The starting design is a nanobody modelled against a PadR family transcriptional regulator from Actinomycetes, with its CDR2 and CDR3 loops resting on a mostly helical patch. Nothing here is measured in a lab: every structure and every outcome is computed.

Target sequence: MRERTFLILLALTPQARDGSGITRAVRELSGGAVSLRAATLYGELDRLTGCELIEVDREEAWRGRMRRYYRLDYHGAIELDRQSALRRRAAAMGGGAGAAMGGGLGAGGGSLWRILLRGLSH

Starting nanobody: QVQLQESGGGLVQTGGSLRLSCKASGRTSDIGNIAWSRQAPGKQREFVASIVVLVGFTYYSGSVKGRFTVSRDNAKETVYLQMNDLKPEDSAVYYCAAFPHGADVQRPDAASYWGRGTQVTVSS

A model of the two together, with the target as the first chain:
């Protein structure tokens, strides 16, 4: 799974969001490193909807435009959990020797995990 | 290396409520999902409800949706099943099961650990 796809699913864990809301949440979750262009975002949202990882939550008319809100689907929650565990394991393996010798054990290996936990606390 | 202990079962009248608890102990970081299943005498075990522990996402069978609620308390490492508007057909032994990360809870053979079960009996 690509990093941008993982961040989109993660952005939908606390609430349903429209496209602009997802873009802002992904940017925040990545510390500014990931900025999604509209074409890329809506291409991914269409693909993820077709794969049943997300679904349309509602649609609203606002100033003559249709705003579509997306939410995480059951299969998306399962896949996000799987991907989070894989990333945690990979980070622990990559930092194992360094962690044993250095003092920054949990911080480096758990960065996305901490982002996810902050997202769950509200 | 995970142990699961259900509690909160009992006898209740139709329309009543019960709250079941599933306390997890051991290597609980290996748990991706907790699911509730039930088995009535002479019937196959059936899925009731589940929670993806990391994200708090809940999923319900059609027969209990709107009446039952799954929740979690991460500090107590406990998952709850709040059962409201109970009916005689809800009478069963209720089991909790722990699933590894990414496992589909609708596949009972994917469960890593099962609890011993707690009896729920709903009288007419």
């Amino acid at each position: 799974m690509r990093e941008r796809t993982f961040l989109i699913l993660l952005a939908l864990t606390p609430q349903a969001r429209d496209g602009s809301g997802i873009t802002r949440a992904v940017r925040e979750l990545s510390g500014g490193a990931v900025s999604l262009r509209a074409a890329t975002l809506y291409g991914e949202l269409d693909r993820l909807t077709g794969c049943e990882l997300i679904e349309v939550d509602r649609e609203e008319a606002w100033r003559g435009r249709m705003r579509r809100y997306y939410r995480l689907d059951y299969h998306g929650a399962i896949e996000l959990d799987r991907q989070s565990a894989l990333r945690r394991r990979a980070a622990a393996m990559g930092g194992g020797a360094g962690a044993a010798m250095g003092g920054g054990l949990g911080a480096g290996g758990g960065s996305l995990w901490r982002i996810l936990l902050r997202g769950l606390s509200h | 290396q995970v142990q699961l202990q259900e509690s909160g079962g009992g006898l209740v009248q139709t329309g009543g409520s019960l709250r079941l608890s599933c306390k997890a102990s051991g290597r609980t970081s290996d748990i991706g999902n907790i699911a509730w299943s039930r088995q009535a005498p002479g019937k196959q075990r059936e899925f009731v409800a589940s929670i993806v522990v990391l994200v708090g996402f809940t999923y319900y069978s059609g027969s209990v949706k709107g009446r039952f609620t799954v929740s979690r308390d991460n500090a107590k490492e406990t998952v709850y099943l709040q059962m409201n508007d109970l009916k005689p057909e809800d009478s069963a032994v209720y089991y909790c099961a722990a699933f590894p990360h990414g496992a589909d809870v609708q596949r009972p053979d994917a469960a890593s650990y099962w609890g011993r079960g707690t009896q729920v009996t709903v009288s007419s």

Numbering is sequential along each chain, not by an antibody scheme. In CDR2, V52, V55, F57 and Y59 cover the target's T13, L72, D73, Y74, A77, L80 and D81. In CDR3, H101 and the G102 backbone hydrogen-bond to target D81, while D104 and the V105 backbone do so to target Y74. Each trial mutates the template, meaning the best design so far, and is compared with it.

Q: Binder V52 sits against target A77 and D81. Is V52T predicted to weaken the interaction?

A: Yes, the modelled interaction weakens. Threonine only grazes A77, and binder F57 loses target D73 and Y74, although binder L54 gains target S84 and A85. Swapping a methyl for a hydroxyl probably suits this snug spot poorly.

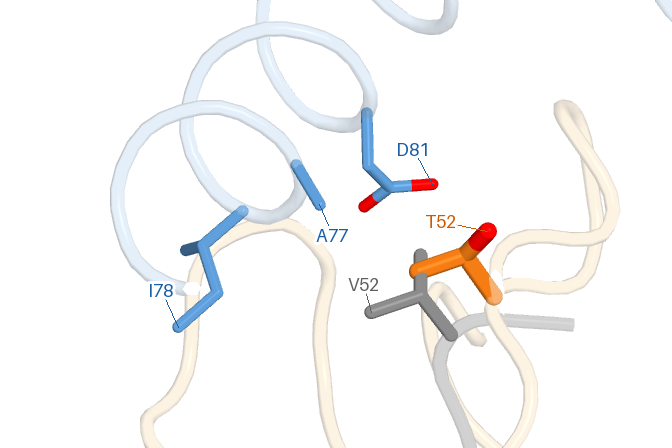
V52T beside target A77, I78 and D81, with the old side chain gray, the new one orange and target residues blue. Only one of the repeated predictions is pictured each time, with dashes for its possible hydrogen bonds; the description keeps to bonds found in a majority of the models.

Q: Binder G32 brushes target D81, N33 brushes I78, L54 lightly meets D81, S84, L116 and L120, and V55 rests on T13 and L80. Is G32F/N33K/L54V/V55L expected to bind less well?

A: Yes, far weaker binding is predicted, and the nanobody cannot be placed reliably. The larger CDR1 side chains may crowd the interface, but no single mutation can be blamed.

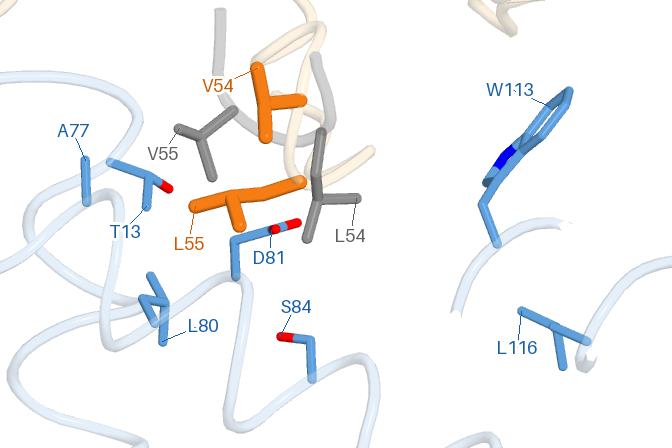
V55L and L54V with nearby target residues, including T13, L80, D81 and S84.

Q: Binder H101 hydrogen-bonds to target D81 and lies against it and A85. Is H101R predicted to bind better or worse?

A: Much worse, with no dependable modelled complex. Arginine could in principle pair with aspartate, so the compact ring's fit probably matters more than positive charge.

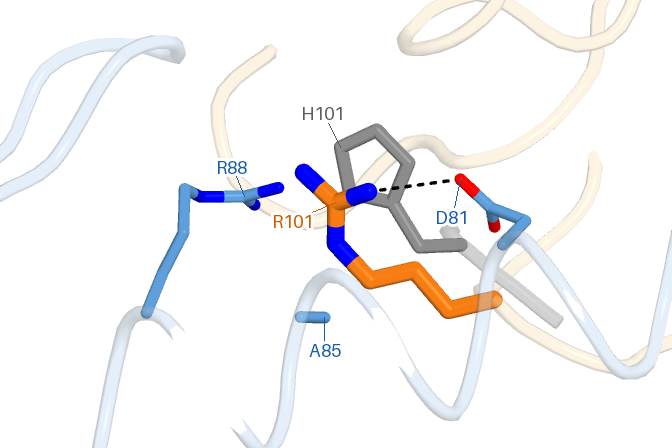
H101R near target D81, A85 and R88.

Q: Binder F57 covers target L72, D73, Y74 and A77. Would F57R be expected to raise or lower binding?

A: Neither, most likely. Arginine keeps A77 and hydrogen-bonds to the target's L12 backbone. The nanobody shifts, losing both CDR3 hydrogen bonds to Y74, while binder S50 gains one, V52 meets Y74 and I34 meets target W113. The gains and losses appear to cancel.

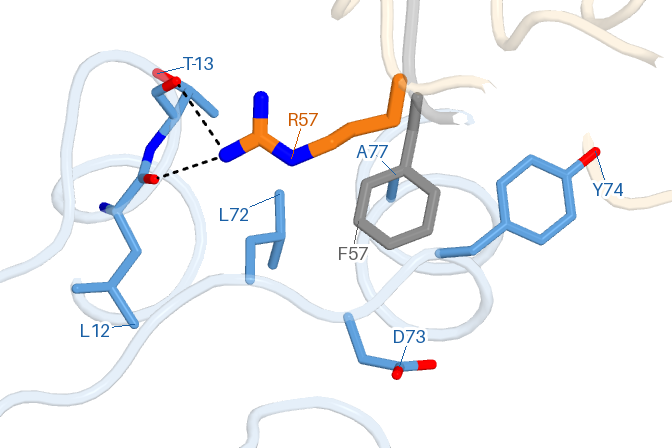
F57R among target L12, L72, Y74 and A77.

Q: Binder L54 only skims target D81, S84, L116 and L120. Does L54E weaken the predicted interaction?

A: No, it is essentially unaffected. Glutamate leans on target W113 and hydrogen-bonds to it, suggesting that this loosely held position tolerates a polar group.

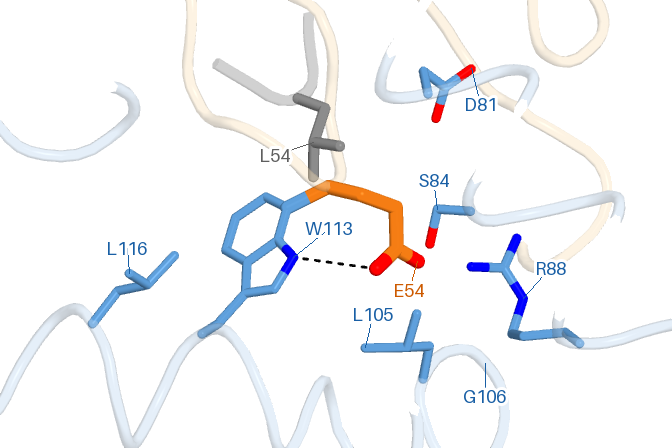
L54E with nearby target residues, including D81, S84, W113 and L116.

Q: Binder Q106, in CDR3, has no consistent contact with the target. Would Q106L be expected to bind less well?

A: No, better binding is predicted, and this variant becomes the template. Leucine just reaches target Y74, but the pose shifts so that binder V53 and N74 meet target W113, and binder R72 meets target L117. The benefit may come largely from that reseating.

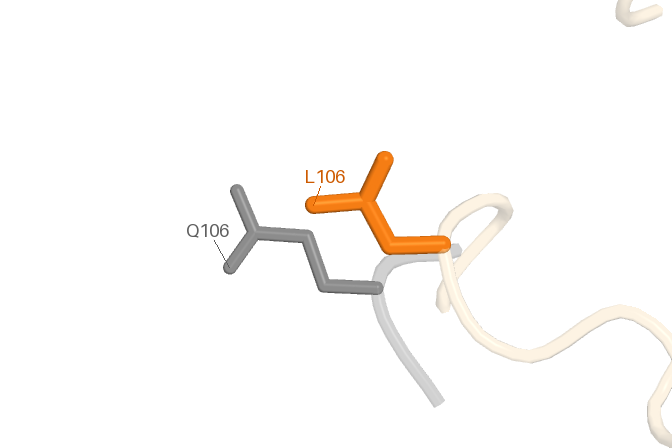
Q106L, with no target residue close enough to draw.

Q: Binder D104 hydrogen-bonds to target Y74. Does the prediction put D104N above or below the template?

A: Below; predicted binding drops. Asparagine keeps only a faint contact with Y74, and binder L54 and R72 part from target L116 and L117. A charged carboxylate is probably the better acceptor for the tyrosine hydroxyl.

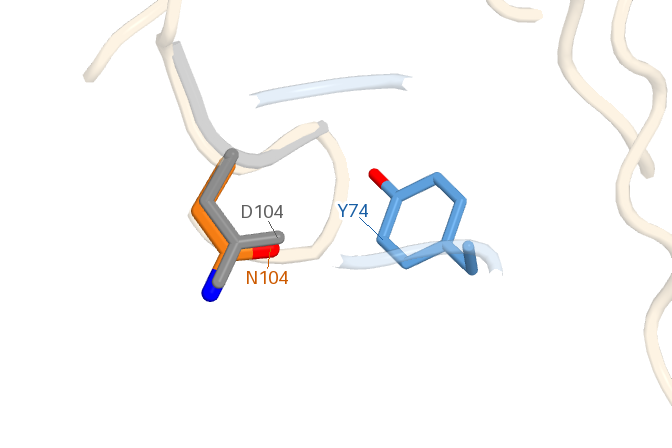
D104N beside target Y74.

Q: Binder N33, in CDR1, lightly touches target I78. Would N33R be expected to raise or lower binding?

A: Lower it sharply, most likely, as no trustworthy pose emerges. A long, charged side chain may have no room beside the nonpolar I78, which could also bear on the earlier variant containing N33K.

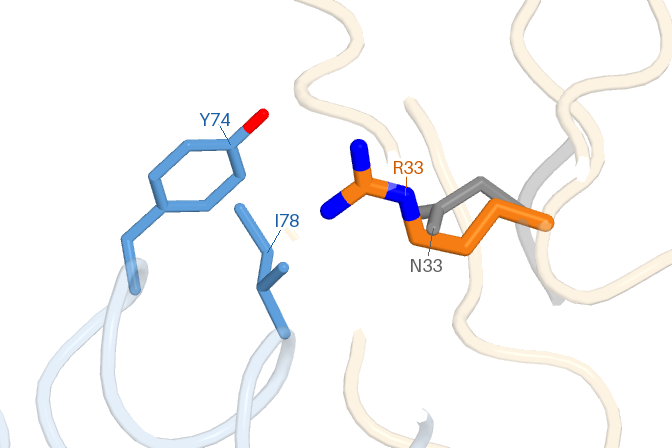
N33R near target Y74 and I78.

Q: Binder F57 still spans target L72, D73, Y74 and A77. Is F57Y predicted to weaken the interaction?

A: No, the computed interaction is about the same. Tyrosine keeps all four contacts and adds a hydrogen bond to the Y74 backbone, while binder R72 loses target L117. The new bond may merely repay the cost of taking a hydroxyl out of water.

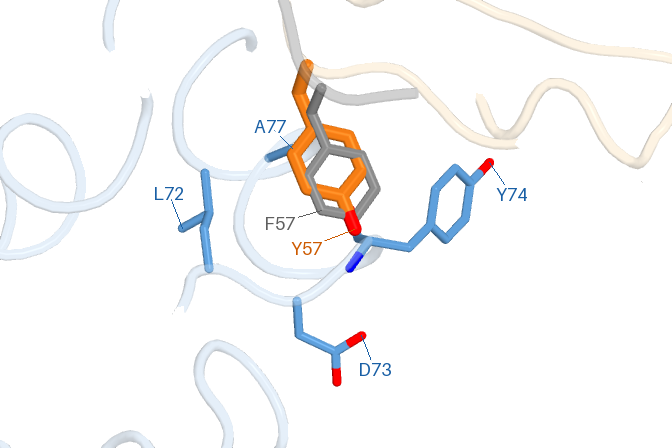
F57Y against target L72, D73, Y74 and A77.

Q: Binder T28 grazes target W113, N33 grazes I78, F57 covers L72, D73, Y74 and A77, and D104 bonds to Y74. Is T28N/N33F/F57W/D104F expected to bind less well?

A: Yes, much weaker binding is expected. In a shifted pose, F33 presses on target I78 and W57 trades D73 for T13, but N28 and F104 hold no lasting contact. Both CDR3 hydrogen bonds to Y74 disappear, a plausible cost, though the mutations cannot be judged separately.

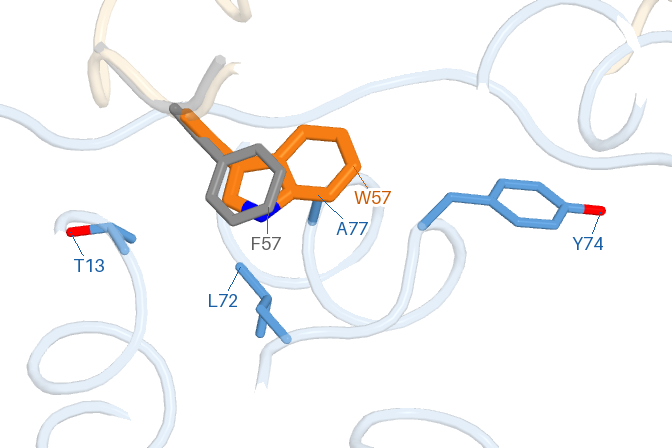
F57W with target T13, L72, Y74 and A77, the old binder laid onto the new pose.

Q: Binder V55 rests on target T13 and L80. Is V55I predicted to bind better or worse?

A: Better, and V55I joins Q106L in the template. Isoleucine keeps both contacts and adds target A77 and L120. Its extra carbon probably fills this largely nonpolar hollow, outweighing the contacts that binder V53, L54 and R72 lose with target W113, L116 and L117.

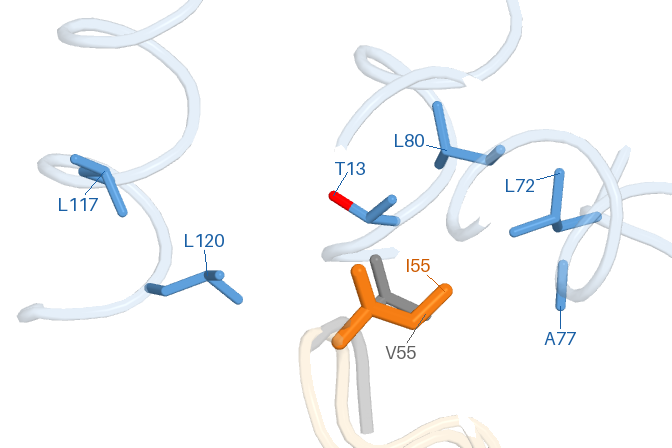
V55I with nearby target residues, including T13, A77, L80 and L120.

Q: Binder F57 covers target L72, D73, Y74 and A77, G102 skims I78, D81 and R82, V105 lies on Y74 and bonds to it by its backbone, and L106 brushes Y74. Would F57R/G102E/V105R/L106F be expected to raise or lower binding?

A: Lower it greatly, most likely; the complex cannot be modelled with confidence. F57R alone was neutral in an earlier template, which casts suspicion on the three bulkier CDR3 residues without singling one out.

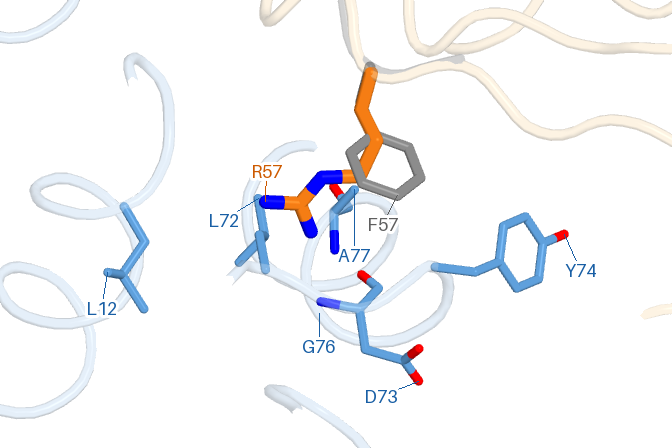
F57R near target L72, D73, Y74 and A77, the variant laid onto the earlier design's pose.

Q: Binder G32 grazes target D81, V52 meets A77 and D81, I55 meets T13, A77, L80 and L120, and H101 bonds to D81 and touches A85. Does G32D/V52S/I55V/H101R weaken the predicted interaction?

A: Yes, severely, leaving no reliable pose. H101R did as much alone, I55V undoes a gain, and serine repeats the polar change at position 52. Each may contribute, as may an aspartate placed near target D81.

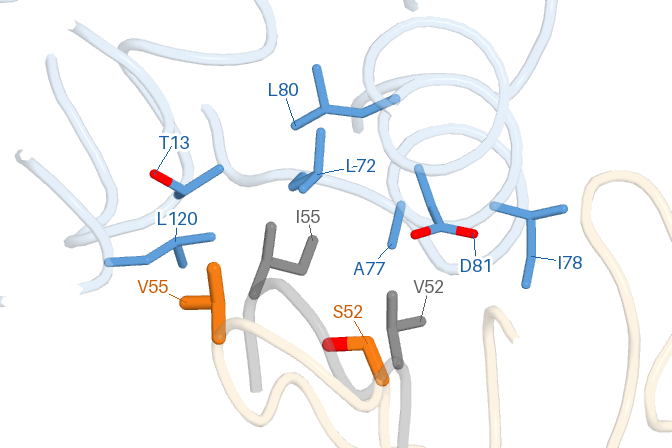
I55V and V52S near target T13, A77, L80 and D81, the variant laid onto the earlier design's pose.

Q: Binder G102 lies close to target I78, D81 and R82. Would G102E by itself be expected to bind less well?

A: Yes, far weaker binding is predicted, even though glutamate reaches the oppositely charged R82. The contacts do not explain the drop. The loop may need glycine's small size or backbone freedom, or the new charge may sit too near D81.

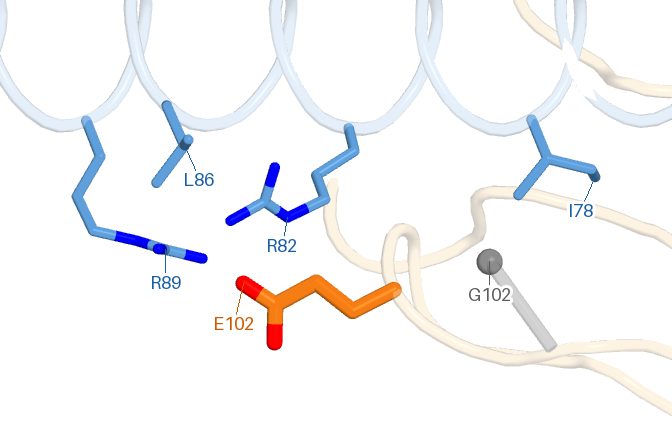
G102E beside target I78, R82, L86 and R89.

Q: Binder V105 lies against target Y74 and hydrogen-bonds to it through its backbone. Is V105A predicted to bind better or worse?

A: Better, so V105A enters the template. Alanine gives up the side-chain contact but keeps the backbone bond, and the pose shifts so that binder L106 settles onto Y74. The smaller residue seems to make way for its neighbour.

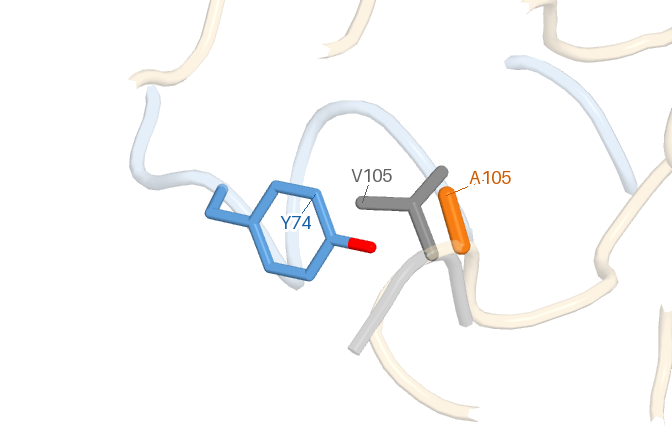
V105A beside target Y74.

Q: Binder S112, in CDR3, makes no lasting target contact. Would S112A be expected to raise or lower binding?

A: Neither; predicted binding stays about the same. The pose moves, but alanine also stays clear of the target, so the hydroxyl appears dispensable.

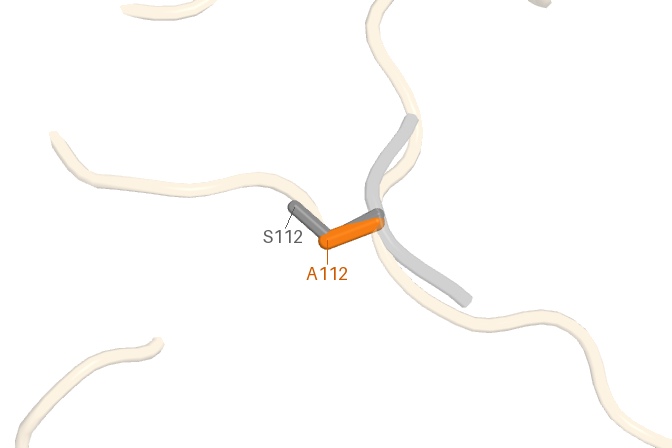
S112A, with no target residue near enough to show.

Q: Binder I31, in CDR1, has no regular contact with the target. Is I31V predicted to weaken the interaction?

A: No, the modelled interaction hardly changes. Valine makes no contact either, and one carbon fewer presumably matters little here.

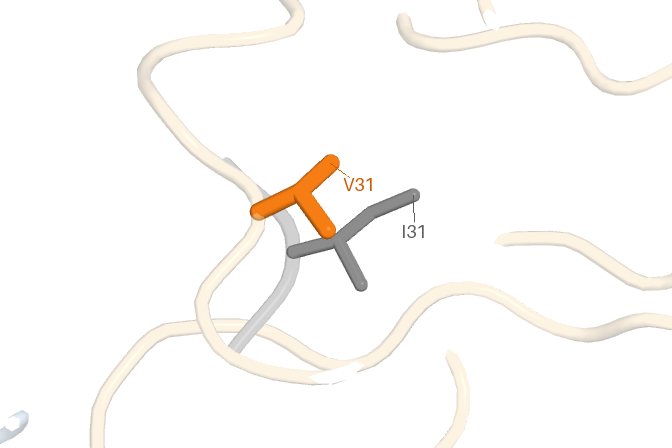
I31V, with no target residue within drawing range.

Q: Binder N33 brushes target I78 and S50 brushes Y74, while F99 and P100 make no stable contact. Is N33S/S50G/F99Y/P100R expected to bind less well?

A: No, better binding is expected, and all four enter the template. S33 still grazes I78, the other three stay off the target, and the pose shifts, costing the G102 backbone its bond to D81. The contacts do not explain the gain; the loops may sit more comfortably, but no one mutation can take the credit.

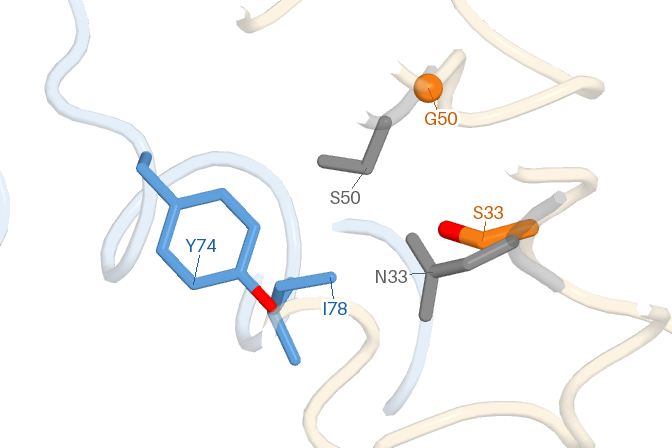
N33S and S50G near target Y74 and I78.

The best design overall carries N33S/S50G/V55I/F99Y/P100R/V105A/Q106L. It has a confidently modelled interface and is predicted to bind far better than the start.

Final nanobody: QVQLQESGGGLVQTGGSLRLSCKASGRTSDIGSIAWSRQAPGKQREFVAGIVVLIGFTYYSGSVKGRFTVSRDNAKETVYLQMNDLKPEDSAVYYCAAYRHGADALRPDAASYWGRGTQVTVSS

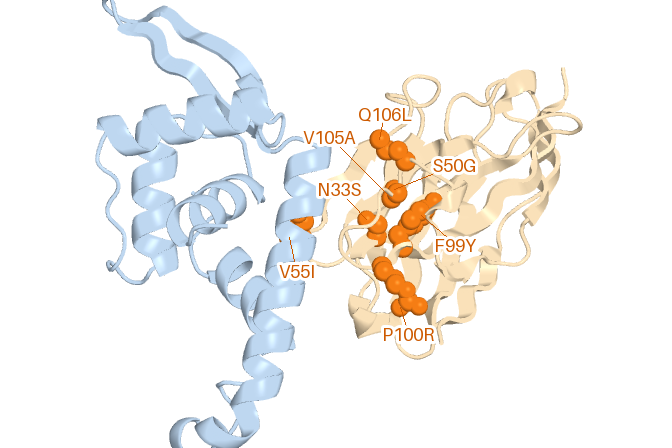
The whole final complex, with the target pale blue, the binder pale orange and side chains that differ from the start as orange spheres.

Against this target, the predictions favor a nonpolar CDR2 surface over target T13, A77 and L80, with valine at binder position 52 and isoleucine at 55. Phenylalanine or tyrosine at 57 covers target L72 to A77, though arginine is tolerated in a different pose, and binder Y59 lies against target Y74. Binder L54 ends up on target W113, and glutamate there was neutral.

In CDR3, the predictions favor histidine at 101 for target D81, and three partners for target Y74: aspartate at 104, the backbone of a small residue at 105, and leucine at 106. They disfavor arginine at 33 or 101, glutamate in place of G102, a polar residue at 52 and loss of the carboxylate at 104. A nearby opposite charge or an extra hydrogen bond does not by itself improve predicted binding; the fit of the side chain appears to count for more.